Q: An arginine juts from a strand of Protein DPCD, from Neoptera, with more arginines beside it and a hydrophobic patch nearby. That surface is the target site for a 66-residue minibinder.

The target sequence is: MTLESNLANMSISGGSIPWLEKVKSAEKTCIIQDGKRKVHYKFDENEEMAEEYNMQTDVLVRRAWRRRGALKKDSDWEVELGDPEPMAVQNSGGGIGLMEANNMPYVVKRITRGNIEWRIRNLHYPLETYSVTATPSENCITVRTTNKKYFKKLFVPELERVGLVPKQENISFAHNLNVLIIMYKKPPEVLQAEQAVLAMIKSVKTIKNPDELPCNPS

The starting binder is: SELSEEDERFFERFFRRARERGLSFEEAFEAAQDNPEFVERFFRRFGDLSLEEERRVFERLARRFQ

This is the structural model for those sequences.
């Protein structure tokens, strides 16, 4: 990484890492259930987040948001990271497999220890047609086909939070069975921010009565 | 299951190295998901699976190459 010296320059949002301050200030509740650390964050009246971590590896396996004003009318949780809920795939009278029935591409995001991963399903073009490029000026990874029939910007908030932009050398991708898999290697700044969040949530007292927690979308 | 010779050699090397490093099952599974070459080969052979399904298939592979 040619700009690793920019860690001290995480001043894109004004000096300290605002994301870490936001997480620190949130009202947090935590339970341990089925081998997962489940954390609910209340940032303010209009914004909540729910996360699940694997207790053995400390890897984030699910993240969802609920927001007022800019969110869905019925205050539904919107999954950012993790496999979609069967109900979400089967939604709204369209029945099972609505996204597959419409043949519309859709994105599933996952995180591993060293990588961020996106899977774009229902992409029916040969591997050679895909262009997967870093677009630093827009803080995204741009996916397009040479036949110009598909275009998608994958925003990378993990990089934005630490004042970094995507770099081409950290991108790898593969295509099979109409799914494009894109992996982005995490720079040290992202790993450090993740460890800081883990330290904060591990200090939160665990609730022993899960019935007292707000609804968890998973 | 019928793996290509190239894929079989790759998986054999992966699991051998996991044993040499003393990785637990969960650690090996996470390492596999964090390895782009493993992900590509696994995906080519077994398709796009949920995380739970991937874990089950990975467990079968681990037994095959133990």
């Amino acid at each position: 990484m040619t700009l690793e010296s920019n860690l001290a320059n995480m001043s894109i949002s004004g000096g300290s890492i605002p994301w870490l301050e936001k997480v620190k200030s949130a009202e947090k509740t935590c339970i341990i259930q089925d081998g997962k650390r489940k954390v609910h964050y209340k940032f303010d009246e209009n914004e909540e987040m729910a996360e699940e971590y694997n207790m053995q590896t400390d890897v984030l396996v699910r993240r969802a948001w609920r927001r007022r004003g800019a969110l869905k009318k019925d205050s539904d949780w919107e999954v950012e990271l993790g496999d979609p809920e069967p109900m979400a795939v089967q939604n709204s009278g369209g029945g099972i497999g609505l996204m597959e029935a419409n043949n519309m591409p859709y994105v599933v995001k996952r995180i591993t220890r060293g990588n961020i991963e996106w899977r774009i399903r229902n992409l029916h073009y040969p591997l050679e047609t895909y262009s997967v490029t870093a677009t630093p000026s827009e803080n995204c990874i741009t996916v397009r086909t040479t036949n110009k029939k598909y275009f998608k910007k994958l925003f990378v908030p993990e990089l934005e939070r630490v004042g970094l932009v995507p770099k081409q050398e950290n991108i790898s991708f593969a295509h099979n069975l109409n799914v494009l898999i894109i992996m982005y290697k995490k720079p040290p700044e992202v790993l450090q921010a993740e460890q800081a969040v883990l330290a904060m949530i591990k200090s939160v007292k665990t609730i022993k009565n899960p019935d007292e927690l707000p609804c968890n979308p998973s | 299951s019928e793996l290509s010779e190239e894929d079989e050699r790759f998986f054999e090397r992966f699991f051998r190295r996991a044993r040499e490093r003393g990785l637990s099952f969960e650690e090996a599974f996470e390492a596999a998901q964090d390895n782009p070459e493993f992900v590509e080969r696994f995906f080519r052979r077994f398709g796009d699976l949920s995380l739970e399904e991937e874990r089950r298939v990975f467990e079968r592979l681990a037994r095959r190459f133990q």

How do they fit together?

A: All the structures and binding effects here are computed, and none is measured. On the binder's second helix, E30 meets target R113, and D34 sits against target residues T112 to N115. The third helix covers target A174, V179, I181 and M183. Further along, binder D48 and E54 face the target's arginine cluster of R110, R119 and R121.

Q: With that design as the incumbent, what does the swap E30->F do?

A: It gives a predicted loss. The ring still rests on target T57 and V59, but the glutamate's salt bridge to target R113 and hydrogen bond to its backbone are gone. Hydrophobic contact apparently cannot replace them.

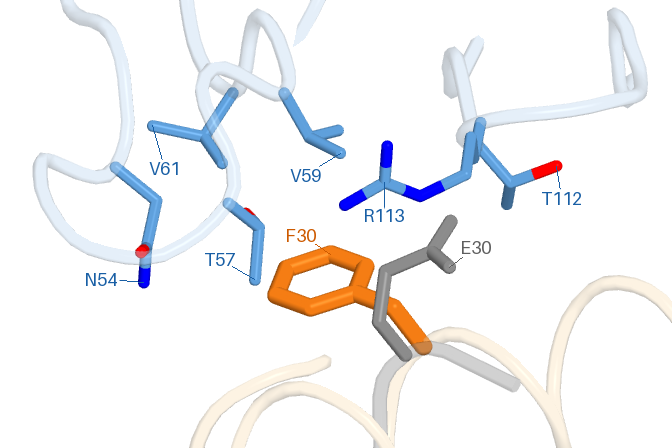
E30->F is shown near target T57, V59 and R113, with the old side chain gray, the new one orange and target residues blue. These views use one predicted model apiece and draw its polar contacts as dashes; the text counts only contacts that most of the models share.

Q: What about E40->Y, on the third helix?

A: The calculation disfavors it. The glutamate lies against target A174, whereas the mutant docks differently, with its tyrosine on target D83 through P86. Because the whole binder moves, the loss is hard to assign to one contact.

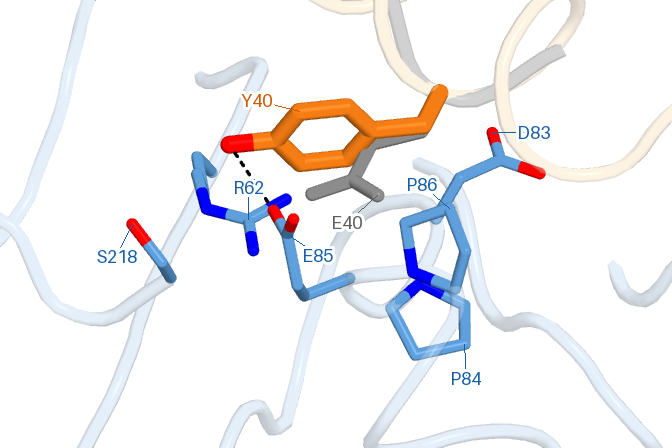
An overlay shows E40->Y with target D83, P84, E85 and P86.

Q: How does D34->E fare?

A: The predicted loss is large. The aspartate hydrogen-bonds to target T112 and N115 and to the backbone of G114 and N115, while the mutant cannot be placed reliably. An extra methylene probably carries the carboxylate beyond this snug polar site.

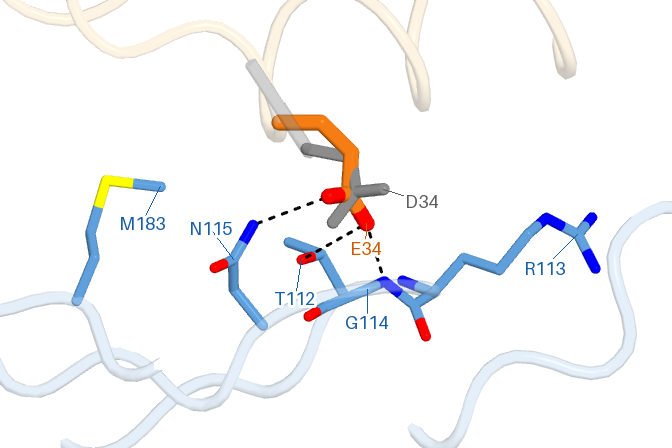
D34->E appears beside target T112, R113, G114 and N115.

Q: And E54->R, on the fourth helix?

A: It is strongly disfavored. E54 forms salt bridges with target R110 and R119, and the mutant has no dependable docking. A positive charge there would presumably turn attraction into repulsion.

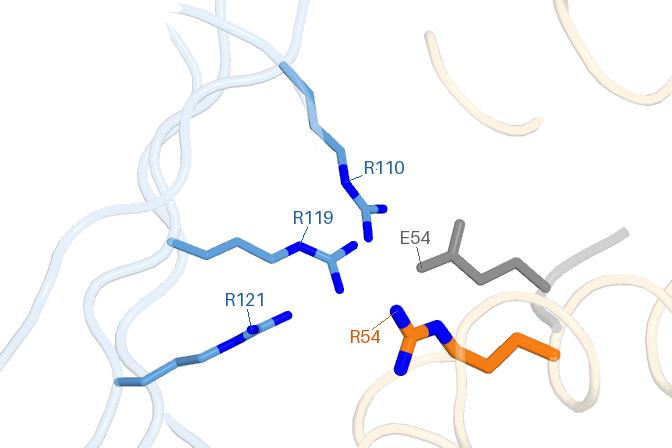
E54->R is overlaid near target R110, R119 and R121.

Q: What happens with F43->S?

A: It brings a predicted gain and becomes the incumbent. The phenylalanine, on the third helix, lies against target N176, V179 and I181. Serine gives up that packing and hydrogen-bonds to N176, while new backbone hydrogen bonds link binder E40 to target N176 and binder L49 to target R121. The smaller side chain may let the binder settle closer.

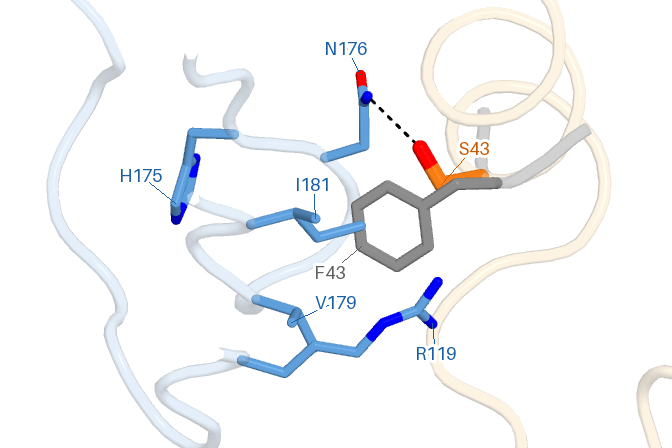
F43->S is drawn with target N176, V179 and I181.

Q: On that background, what does E54->Q do?

A: A large predicted loss follows. Glutamine has nearly the shape of glutamate but lacks the charge that pairs with target R110 and R119, and no trustworthy complex emerges. Hydrogen-bonding ability alone seems insufficient.

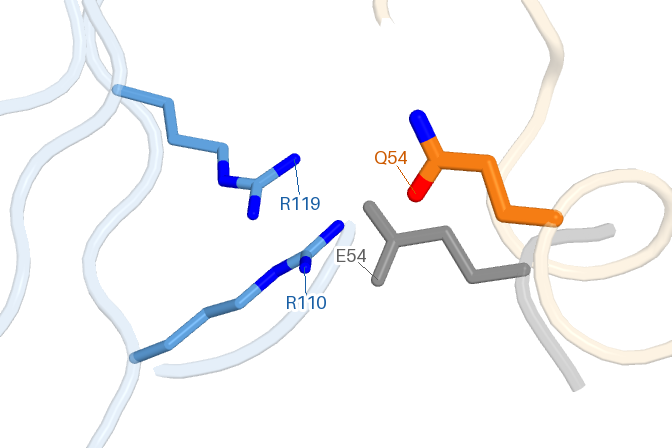
An overlay places E54->Q beside target R110 and R119.

Q: How about E40->F?

A: The calculation favors it, so the incumbent now carries S43 and F40. The glutamate's link is a backbone hydrogen bond to target N176. Phenylalanine instead spreads over target S172, F173, A174, I181 and M183, plausibly burying a largely nonpolar patch. The tyrosine mutant differs both in its hydroxyl and in still having F43, so either could account for the contrast.

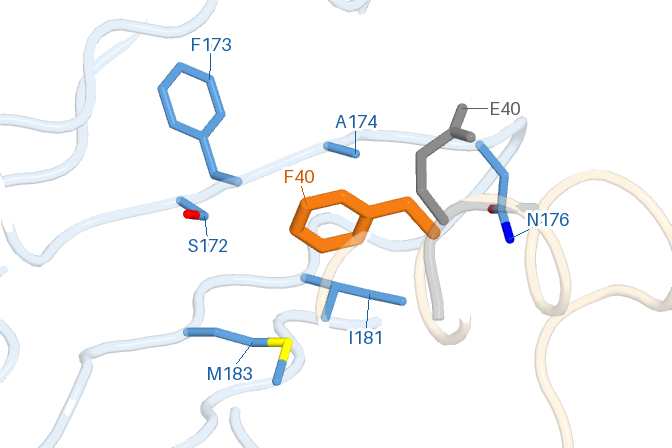
E40->F is shown among target S172, F173, A174, I181 and M183.

Q: What comes of S24->A, in a binder loop?

A: The prediction is about level, and the incumbent stays. Serine only grazes target Q56, and alanine has no lasting contact. A salt bridge appears between binder E27 and target R113 without evident benefit.

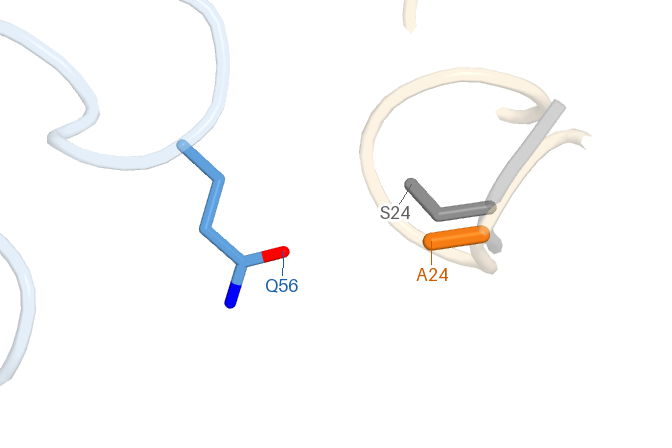
S24->A appears with target Q56.

Q: And E26->L, on the second helix?

A: This one is disfavored. Leucine keeps the contact with target Q56 but cannot make the glutamate's hydrogen bond to target N54. Binder E30 also gains a salt bridge with target R113 while losing its bond to that backbone and its packing against V59 and T112. Either disturbance could contribute.

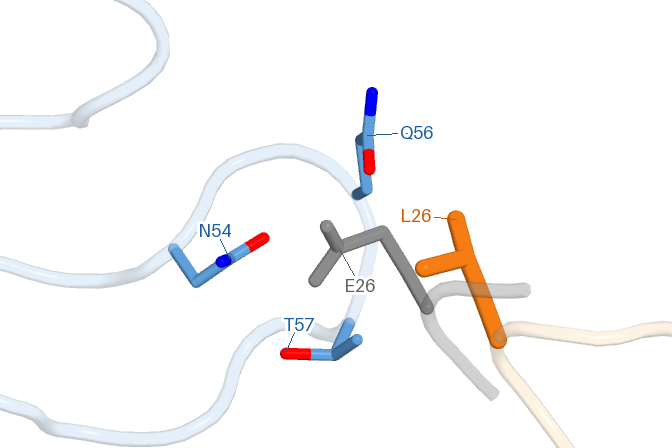
E26->L is drawn beside target N54, Q56 and T57.

Q: What does E30->K give?

A: It gives a large predicted loss. In the incumbent, E30 nestles among target T57, V59, T112 and R113 and bonds to the R113 backbone. The mutant sits differently, its lysine just brushing target N178. As with phenylalanine, a hydrogen-bond acceptor is lost, and a positive charge near R113 probably adds to the cost.

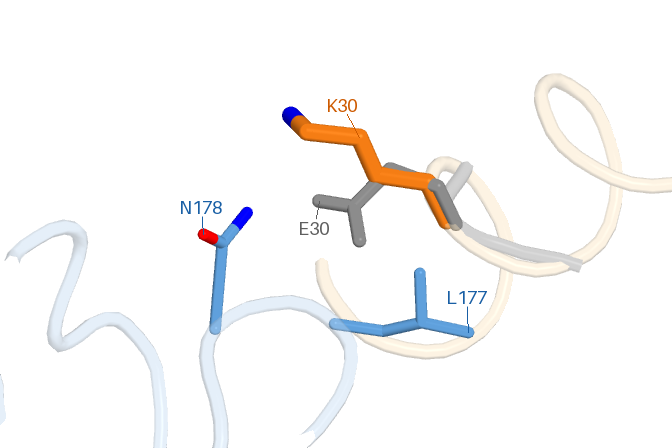
An overlay shows E30->K with target L177 and N178.

Q: How does E54->Q behave with F40 in place?

A: It is again heavily disfavored. Without the salt bridges to target R110 and R119, the binder has no reliable placement, so the added hydrophobic packing does not appear to compensate.

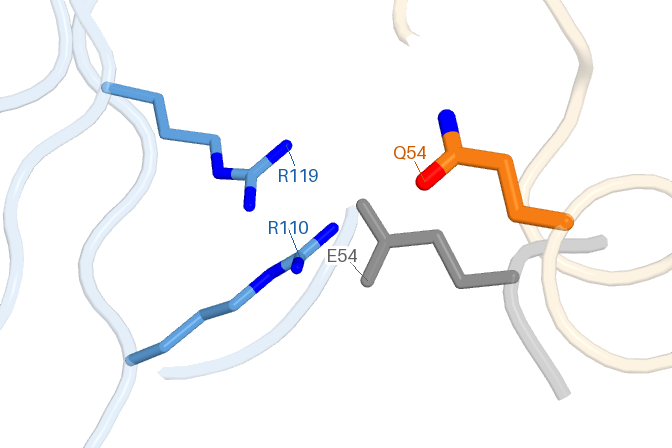
E54->Q is superposed near target R110 and R119.

Q: What about D48->E, in the loop before the fourth helix?

A: There is essentially no predicted change, and D48 stays. Both acids form salt bridges with target R119 and R121 and rest against R121 and V179. Unlike binder position 34, this one accepts the extra length, perhaps because a loop can adjust.

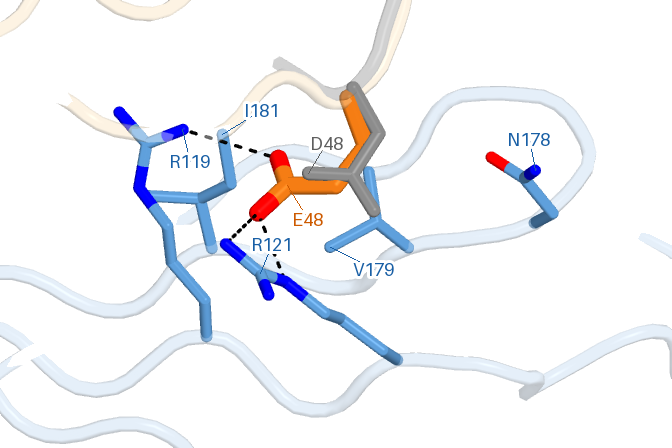
D48->E is shown with target R119, R121 and V179.

Q: And E54->A?

A: The calculation strongly disfavors it. Alanine cannot pair with target R110 or R119, and the docking becomes uncertain. Since alanine is small and suits helices, missing charge is a likelier cause than crowding.

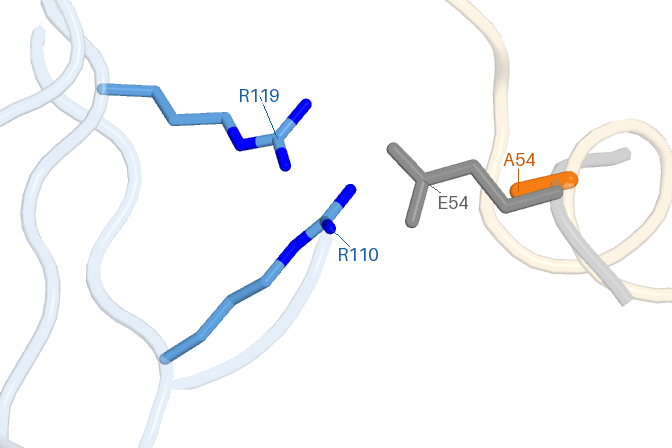
E54->A is overlaid beside target R110 and R119.

Q: What is the effect of S43->R?

A: It is a predicted loss. Arginine trades the serine's hydrogen bond to target N176 for packing on N176, V179 and I181, and brings positive charge close to target R119. Repulsion may matter, as may bulk, since phenylalanine also trails serine here.

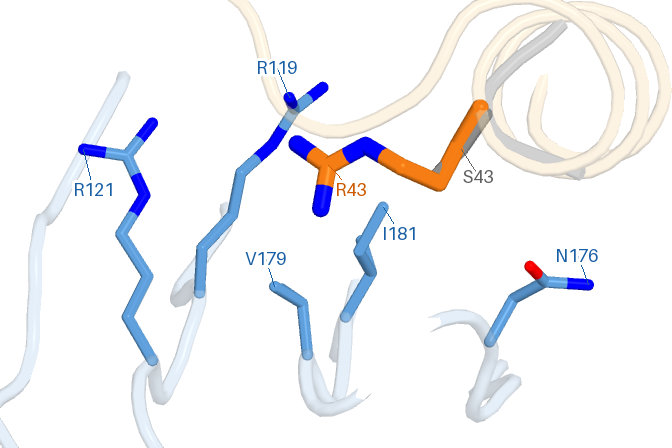
S43->R appears among target R119, N176, V179 and I181.

Q: How does Q33->R do, on the second helix?

A: It comes out roughly even and is not kept. Glutamine skims target R110, T112, R119 and M183. Arginine hydrogen-bonds to the backbone of target I111 and leans on T112, but binder L51 loses its packing against target R110. These changes may cancel.

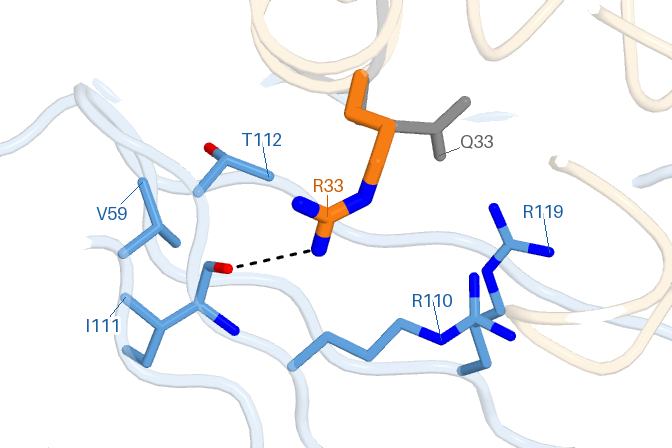
Q33->R is drawn near target R110, I111 and T112.

Q: What about P36->R, on the third helix?

A: The calculation is indifferent, so proline remains. Both residues lie against target M183, and arginine adds a hydrogen bond to target S172. The contacts do not explain why that brings no gain.

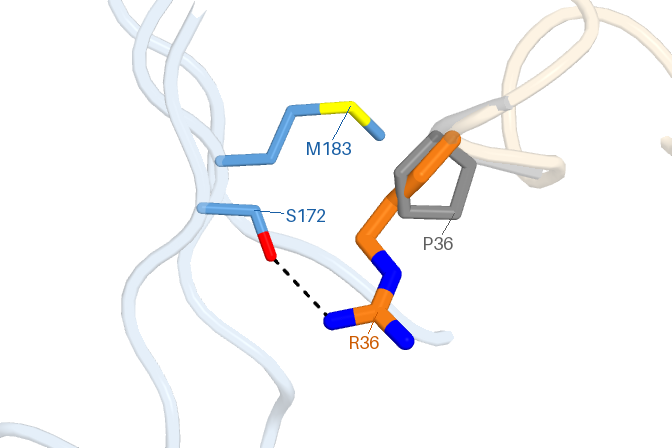
P36->R is shown beside target S172 and M183.

Q: What does E54->H do?

A: It causes a large predicted loss, with no convincing bound arrangement. Histidine is polar but cannot offer target R110 and R119 a negative charge, a shortcoming it shares with arginine, glutamine and alanine.

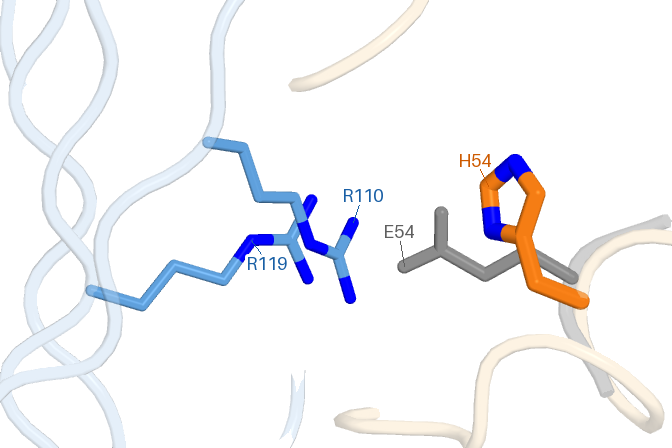
An overlay shows E54->H with target R110 and R119.

Q: And E26->D?

A: The prediction hardly moves, and E26 stays. Aspartate still touches target Q56 and hydrogen-bonds to it in place of N54. Taken with the leucine mutant, this suggests that a polar link is useful here and that either partner serves.

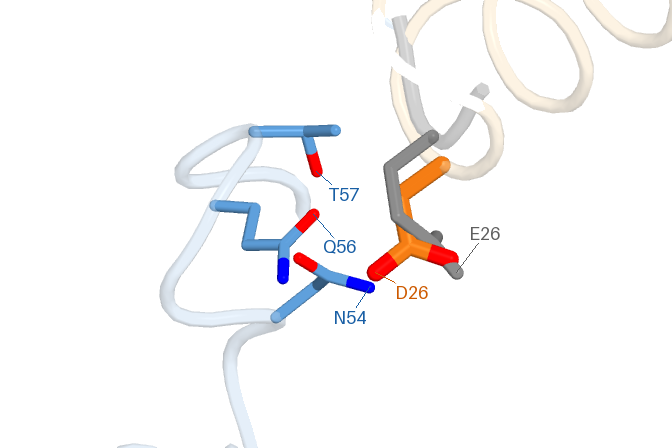
E26->D appears with target N54, Q56 and T57.

Q: Which design stands best overall?

A: The incumbent carrying F43->S and E40->F does, with a large predicted gain over the start and a confidently modelled interface.

Its sequence is: SELSEEDERFFERFFRRARERGLSFEEAFEAAQDNPEFVFRFSRRFGDLSLEEERRVFERLARRFQ

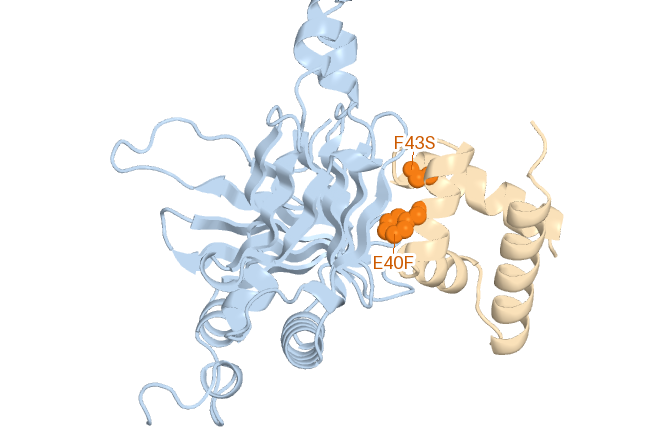
The whole complex shows the target in pale blue and the binder in pale orange, with the side chains from E40->F and F43->S as orange spheres.

Q: So what does this target want from a binder?

A: The predictions favor well-placed acids around a hydrophobic center. Binder position 54 wants glutamate facing target R110 and R119, supported by either acid at position 48. Binder position 34 wants the short reach of aspartate into the target turn from T112 to N115, and position 30 wants glutamate by the target R113 backbone. Either acid suits binder position 26.

On the binder's third helix, the calculation favors phenylalanine at 40, joining V39 over target I181 and M183, together with a small polar serine at 43 for target N176. It disfavors removing the charge at binder position 54, lengthening 34, replacing the acids at 26 or 30 with hydrophobic residues, and putting bulk at 43. Positive charge is best avoided at binder positions 30, 43 and 54, which lie near target arginines, while arginine at 33 or 36 adds hydrogen bonding without a predicted gain.